The surface covered by this nanobody, on a family 2 glycosyl transferase from Phyllobacteriaceae, consisted of a helical stretch and the loops and strand residues beside it.

Target sequence: MELSVIVPSWGLTALLRSCLLQLEHALARTQLGKTCVVVVVDNGTAIPYLADDLAPPHVRIVRLDLRHSFSAACNRGARELAAARYLFLNNDVLLHPDALVEMLEIFRDHKVGICGTRLVLPDDTIQHCGVRFDAGERGPYHQDHGRRSAIVSRATTFPQAVTAAAMMIDHAAFNALNGFDETFPFGYEDVDLCLRARQLGIRIACGQRRDSLHLESTSDRRPDRHKASRKLFFERWRGRYTIDGDESG

Starting nanobody: QVQLVESGGGMVQPGGSLRLSCAASGFTLIESFMSWVRRAPGKGPEWVSTIIPFIDKAYYADSVKGRFTISRDNAKNTLYLQMNSLKPEDTALYYCARSQIFTPKLGEYDHWGQGTQVTVSS

Structure prediction before any mutation:
Amino acid sequence: MELSVIVPSWGLTALLRSCLLQLEHALARTQLGKTCVVVVVDNGTAIPYLADDLAPPHVRIVRLDLRHSFSAACNRGARELAAARYLFLNNDVLLHPDALVEMLEIFRDHKVGICGTRLVLPDDTIQHCGVRFDAGERGPYHQDHGRRSAIVSRATTFPQAVTAAAMMIDHAAFNALNGFDETFPFGYEDVDLCLRARQLGIRIACGQRRDSLHLESTSDRRPDRHKASRKLFFERWRGRYTIDGDESG
Amino acid sequence: QVQLVESGGGMVQPGGSLRLSCAASGFTLIESFMSWVRRAPGKGPEWVSTIIPFIDKAYYADSVKGRFTISRDNAKNTLYLQMNSLKPEDTALYYCARSQIFTPKLGEYDHWGQGTQVTVSS
């Protein structure tokens, strides 16, 4: 297997079908064919997903008995089948058809172990195009959040972190990192993974050539869990990352 | 072959309403991003609205929010735009369009209808 796409999902089948339809278009452009597998991690959905209702693409479903953290669901999906690369993909990300080709080209043309892609909101403003780090209380933040995507450079960037909403990672890098840290209840697990990767000398890129849509319409909003994750992140990382943030818009 | 045919345009006074239709053939409408785009006299094309495949989630340009509603009837394979509280600046040729992604960028649409004229004047 060249690529295993891991889609943790909880909620409406229709949202997951939209995500998977866009994924099928993006996979078709890669020409990986049967060397790609799509693993849907059914994260304790009340009415289980059925693979025939999700096709195309053909999916393998891993069903969890209860709703687990994002980290736990992603790690379980990665253990289902070994592949040269993993793509972690949220069920509310609708990939541009060229997004996966771009990410694979970046792995080929640059010495990186992790690659993200630009995500936009429905109003054509940037949600994610890389993570930068401020001094002080903000710490990590999404670069260029809220700017019109069209006016921001399309050149590949090499941020300190990318979101796991759409993250491709080499098998060797994912194994060396021992996957996502499941002690994060909600949020920061992707930034934690990327900072651990940097400590091992693993480079991180973000593809900027195309806009993929992040709906943010089914986010599990757990303020208490997010606060706990933020506390854990700063206990571990405060003073241990490079300050590369821009204090002004 | 993919075809999109718009209808329901016409002349209406300010404050009036119209419902545009777009009959689709050659593909299953619910499986595509479907959009309305308009071109006012002397202006370039302007994105109006998009509906997401499979879900009833839709997005609107700021200029039409609260006045326009995009919808679809999957049994008839038809897209609609309900336009209420019409203003003279809504005067335009209205197109439905298909794409493989959500975008206000018109270069990403792979099929267009011929358009239907909406004229709002006293």

Numbering runs sequentially along each chain, with no antibody scheme. The target's helical face extended from Ala14 to Arg29, and the rest of the site included Leu94, His96, Pro97, Pro122 to Asp124, Leu213 and Leu215. All structures and shifts in binding came from computation, not experiment. Each mutant was built on the template, meaning the best design up to that point, and compared with it.

## Mutant 1: F54R and P104A

Together, F54R and P104A were predicted to be strongly deleterious. In the template, Phe54 of CDR2 lay against target Ala14, Arg17, Ser18 and Leu21, while Pro104 of CDR3 rested on target Asp124. The mutant could not be placed reliably. An arginine would plausibly be unwelcome beside the target's Arg17, but the two effects could not be separated.

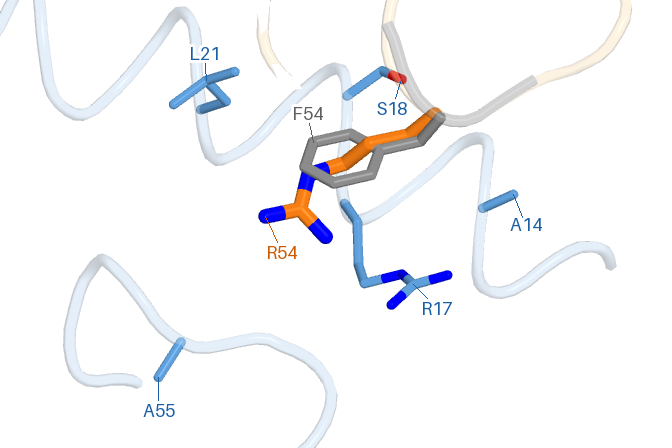
F54R, with the old side chain in gray, the new one in orange, and target Ala14, Arg17, Ser18, Leu21 and Ala55 in blue. Each close-up shows one of several predicted models, with close polar atoms joined by dashes; the text goes by what most predictions agree on, which may be fewer bonds.

## Mutant 2: I52N and E108H

The modelled interaction became much weaker with I52N in CDR2 and E108H in CDR3. Ile52 had only grazed target Ser18, Leu94 and Leu213, and Glu108 had just reached target His96. Such marginal contacts did not explain why the mutant lacked a convincing binding mode.

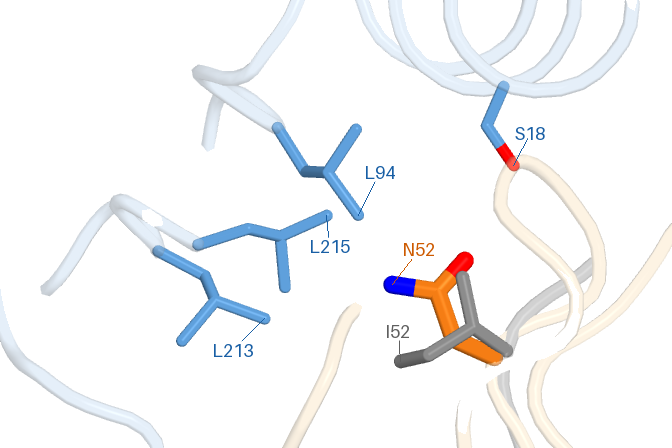
I52N laid onto the template's pose, near target Ser18, Leu94, Leu213 and Leu215.

## Mutant 3: F54D and Q100L

Pairing F54D with Q100L in CDR3 was strongly deleterious in the prediction, and no trustworthy complex emerged. Gln100 had touched target His25 and made a backbone hydrogen bond to target Gln22. At position 54, a short carboxylate replaced the ring that had covered the helix. This pair alone could not show which change mattered.

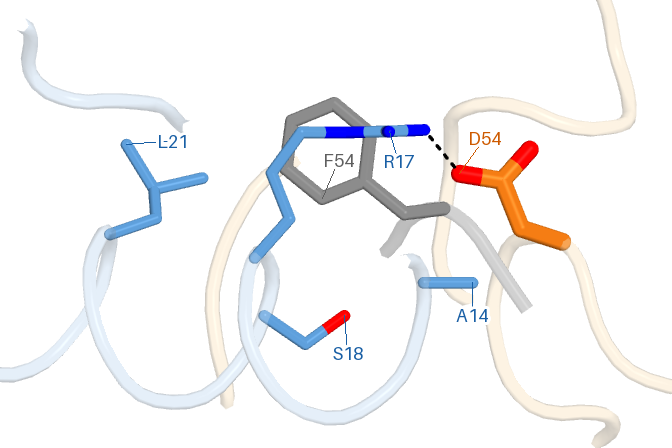
F54D beside target Ala14, Arg17, Ser18 and Leu21.

## Mutant 4: Q100L

On its own, Q100L was predicted to be beneficial, and this mutant became the template. Leu100 kept the backbone hydrogen bond to target Gln22 but no longer packed against His25, so the contacts offered no clear reason for the gain. The result did single out F54D as the damaging half of the previous pair.

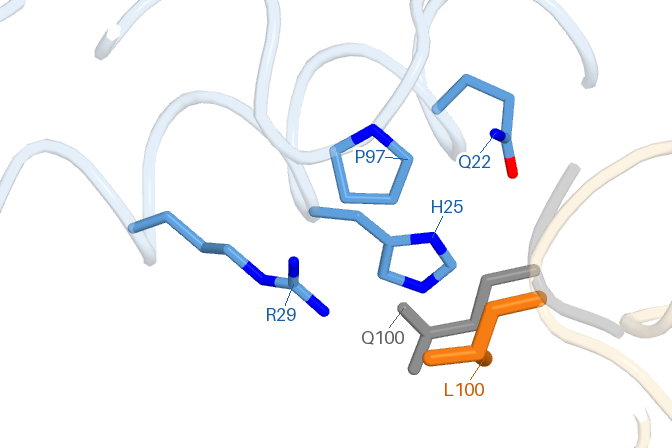
Q100L among target Gln22, His25, Arg29 and Pro97.

## Mutant 5: P53T

P53T greatly weakened the modelled interaction. Pro53, in CDR2, had leaned on target Leu21 and formed a backbone hydrogen bond to target Ser18; with threonine, the nanobody's position was uncertain. Proline restricts the main chain, so it may have held the loop in a shape that suited the helix.

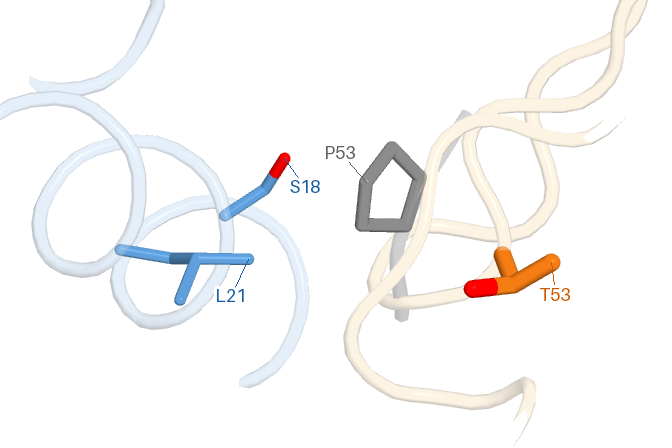
P53T superimposed on the template's pose, with target Ser18 and Leu21.

## Mutant 6: F102L

The CDR3 change F102L was predicted to be deleterious. Leucine reached the same target residues as phenylalanine, Pro122 and Leu213, so no partner was lost. Presumably the broad, flat ring covered this nonpolar patch more fully than a smaller, branched side chain could.

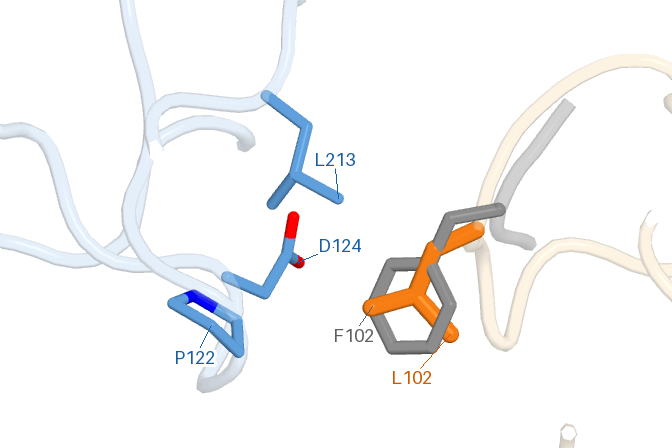
F102L next to target Pro122, Asp124 and Leu213.

## Mutant 7: F54D and P104N

With F54D and P104N, the modelled interaction got weaker and the nanobody sat differently. Asp54 exchanged the ring's packing along the helix for contact with target Leu12 and hydrogen bonds to the backbone of Thr13 and Ala14. Asn104 merely brushed target Pro122 and Asp124, where proline had packed against the latter. Carboxylates often favor the exposed amides at the start of a helix, but here that apparently did not repay the lost packing.

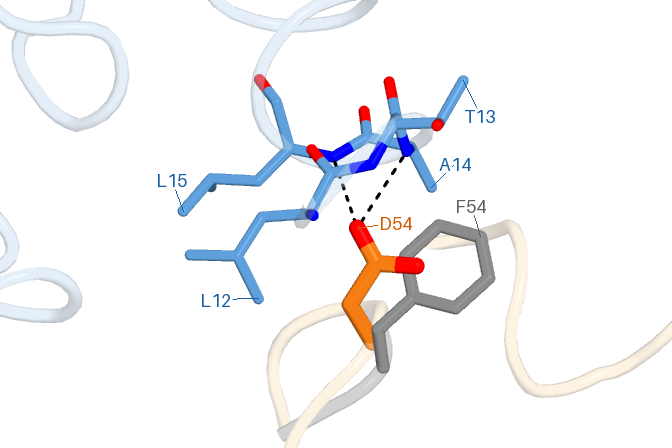
F54D with the old binder laid onto the new pose, near target Leu12, Thr13, Ala14 and Leu15.

## Mutant 8: I55S

I55S in CDR2 came out as deleterious in the calculation. Ile55 had covered target Ala14 and Leu15, whereas serine found no lasting partner, and the neighboring Phe54 also lost its contact with Ala14. A small polar side chain seemed to have neither the reach nor the character for this hydrophobic spot.

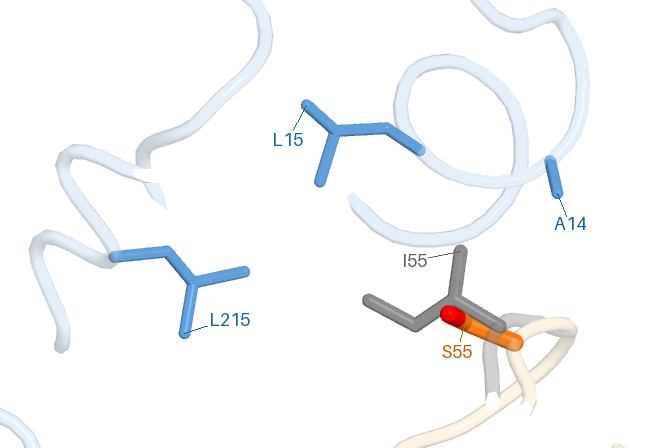
I55S facing target Ala14, Leu15 and Leu215.

## Mutant 9: Y59V and P104N

Combining Y59V with P104N weakened the modelled interaction. Tyr59 of CDR2 had spanned target Pro122 and Leu215, but valine retained only Pro122, and Asn104 scarcely met the target Asp124 on which proline had rested. Target Leu215 picked up packing from the binder's Ile52 and a hydrogen bond to its backbone from the binder's Lys57. These additions evidently fell short, though either change could have caused the loss.

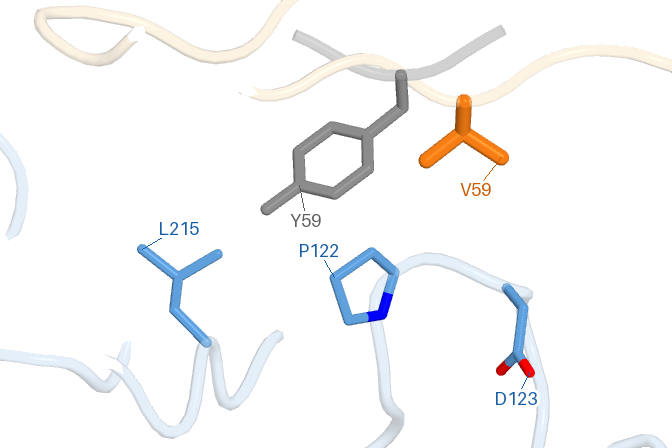
Y59V alongside target Pro122, Asp123 and Leu215.

## Mutant 10: F54E and I55K

The adjacent changes F54E and I55K were predicted to be deleterious, and the binding orientation shifted. Much like aspartate earlier, Glu54 hydrogen-bonded to the backbone of target Thr13 and Ala14, packing against Leu12 and Ala14 while leaving Arg17, Ser18 and Leu21. Lys55 lay against target Leu12 and Ser217 instead of Ala14 and Leu15. Two charged residues were probably poor substitutes for the hydrophobic pair.

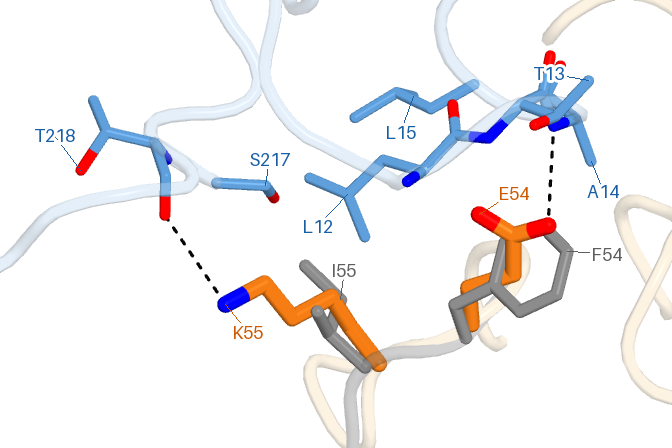
F54E and I55K with the old binder laid onto the new pose, showing target Leu12 to Leu15, Ser217 and Thr218.

## Mutant 11: I55K and P104S

I55K with P104S made the modelled interaction far weaker, leaving no dependable arrangement of the complex. The pair removed both the isoleucine on target Ala14 and Leu15 and the proline on target Asp124. The cost of putting a charge against nonpolar residues was one likely factor, although serine may have contributed too.

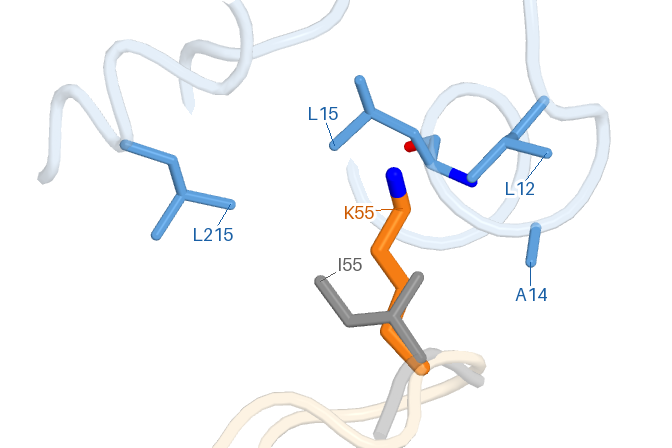
I55K overlaid on the template's pose, with target Leu12, Ala14, Leu15 and Leu215.

## Mutant 12: I30R and P104R

Introducing I30R and P104R was predicted to be beneficial, and both entered the template. Where proline had simply touched target Asp124, Arg104 formed a salt bridge with it and a hydrogen bond to the backbone of target Pro122. In CDR1, Ile30 had made no persistent contact, and Arg30 brought a positive charge near the target's own Arg17. P104R was therefore the likelier source of the gain, though it was not tested alone.

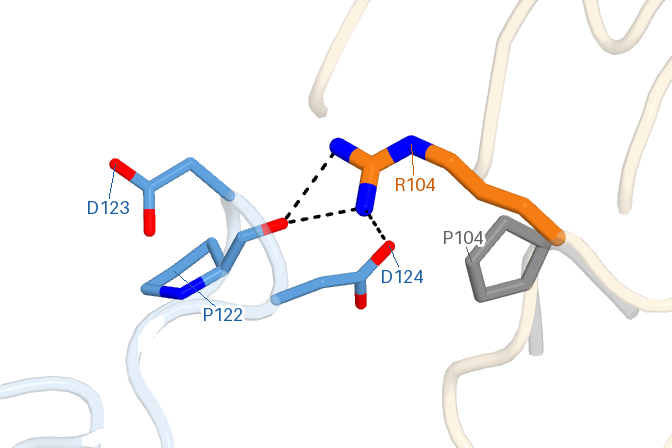
P104R beside target Pro122, Asp123 and Asp124.

## Mutant 13: F54Y and I55W

The modelled interaction grew stronger with F54Y and I55W, and both were carried forward. Tyr54 kept a ring against target Arg17 and Leu21, gave up packing on Ala14 and Ser18, and added a hydrogen bond to Arg17. Trp55 covered target Ala14 and Leu15, as isoleucine had, and extended to Leu12 and Leu215. The binder's Ile52 also settled onto target Leu94, and its Tyr59 regained target Leu215. The large indole appeared well matched to this leucine-rich surface, but the credit belonged to the pair.

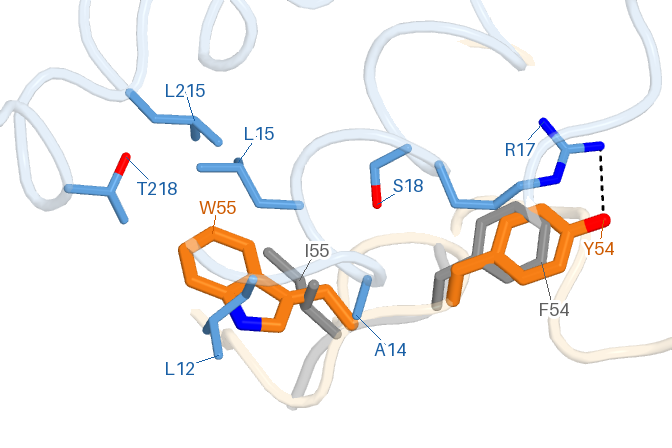
F54Y and I55W among target Leu12, Ala14, Leu15, Arg17, Ser18, Leu215 and Thr218.

## Mutant 14: P53Y and Y54K

The prediction for P53Y with Y54K was strongly deleterious, with no credible placement on the target. The original residues had hydrogen-bonded to target Ser18 and Arg17 respectively, and both had touched Leu21. Replacing the compact proline could have distorted the loop, while lysine could have been repelled by that same Arg17.

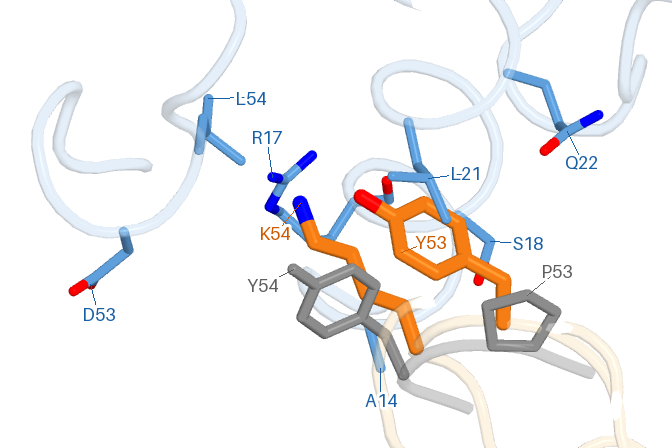
P53Y and Y54K laid onto the template's pose, with the target's Ala14, Arg17, Ser18, Leu21, Gln22, Asp53 and Leu54.

## Mutant 15: F33L

F33L alone left the modelled interaction much weaker. Phe33 of CDR1 had bridged target Gln22 on the helix and Leu94 in a loop, and leucine held neither consistently. Hydrophobicity by itself thus seemed insufficient; the position probably needed the length and flat face of the ring.

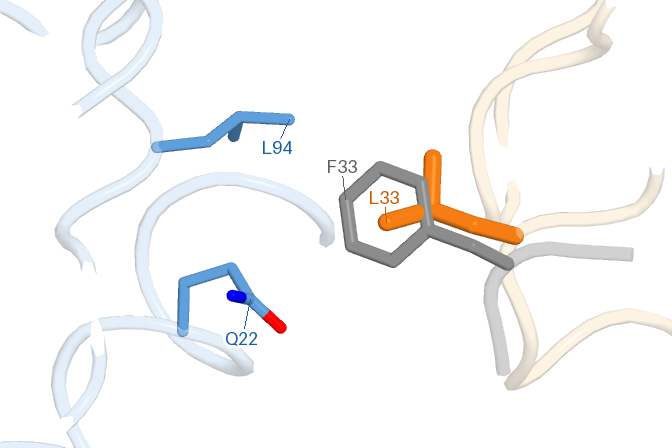
F33L opposite target Gln22 and Leu94.

## Mutant 16: F33I and Y54T

F33I together with Y54T was predicted to be strongly deleterious. Ile33 lost target Leu94 and only skimmed Gln22. Thr54 still packed against target Arg17 and made hydrogen bonds to Ser18 and the backbone of Ala14 and Ser18, but it lacked tyrosine's bond to Arg17 and its contact with Leu21. Elsewhere in the binder, Trp55 left target Leu12 and Arg104 lost its salt bridge. Given F33L, the missing ring at position 33 probably accounted for part of the damage.

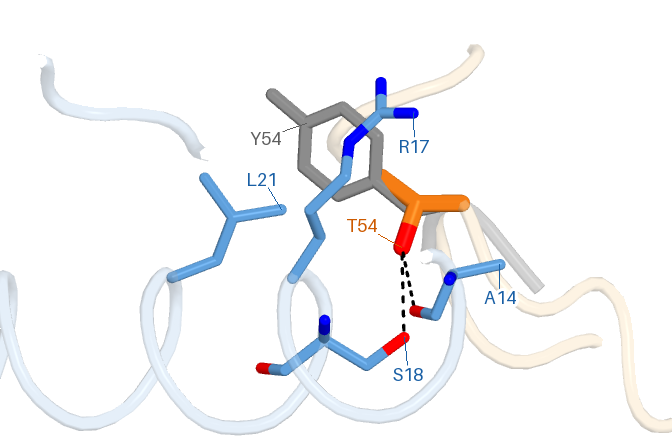
Y54T near target Ala14, Arg17, Ser18 and Leu21.

## The resulting design

The best design overall was mutant 13, which carried I30R, F54Y, I55W, Q100L and P104R. It was predicted to bind far better than the starting nanobody, and its interface was modelled with confidence.

Final sequence: QVQLVESGGGMVQPGGSLRLSCAASGFTLRESFMSWVRRAPGKGPEWVSTIIPYWDKAYYADSVKGRFTISRDNAKNTLYLQMNSLKPEDTALYYCARSLIFTRKLGEYDHWGQGTQVTVSS

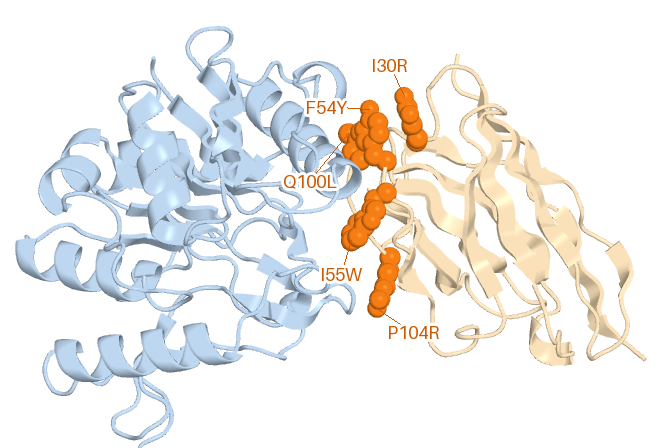
The whole final complex, with the target in pale blue, the binder in pale orange, and the side chains that differ from the start as orange spheres.

## What this target wants

The predictions favored a binder that laid aromatic side chains across the helix and the nonpolar patches beside it. Single changes supported phenylalanine over leucine at position 33, against target Gln22 and Leu94, and at position 102, against target Pro122 and Leu213. In CDR2, the preferred arrangement was proline at 53, an aromatic ring at 54 and a large hydrophobic residue at 55, with tyrosine and tryptophan the best pair tried. Ile52 and Tyr59 completed that loop's packing, although neither was changed alone.

In CDR3, the models preferred leucine to glutamine at 100, and the best design had an arginine at 104 that reached target Asp124. The binder's Ile101, on target His96 and Pro97, and Lys105, near the like-charged target Arg154, were never varied.

The predictions argued against charged residues at 54, serine or lysine at 55, replacing the proline at 53, and exchanging the rings at 33 and 102 for smaller aliphatic side chains. New hydrogen bonds accompanied predicted gains when the aromatic packing was preserved, but did not make up for its loss.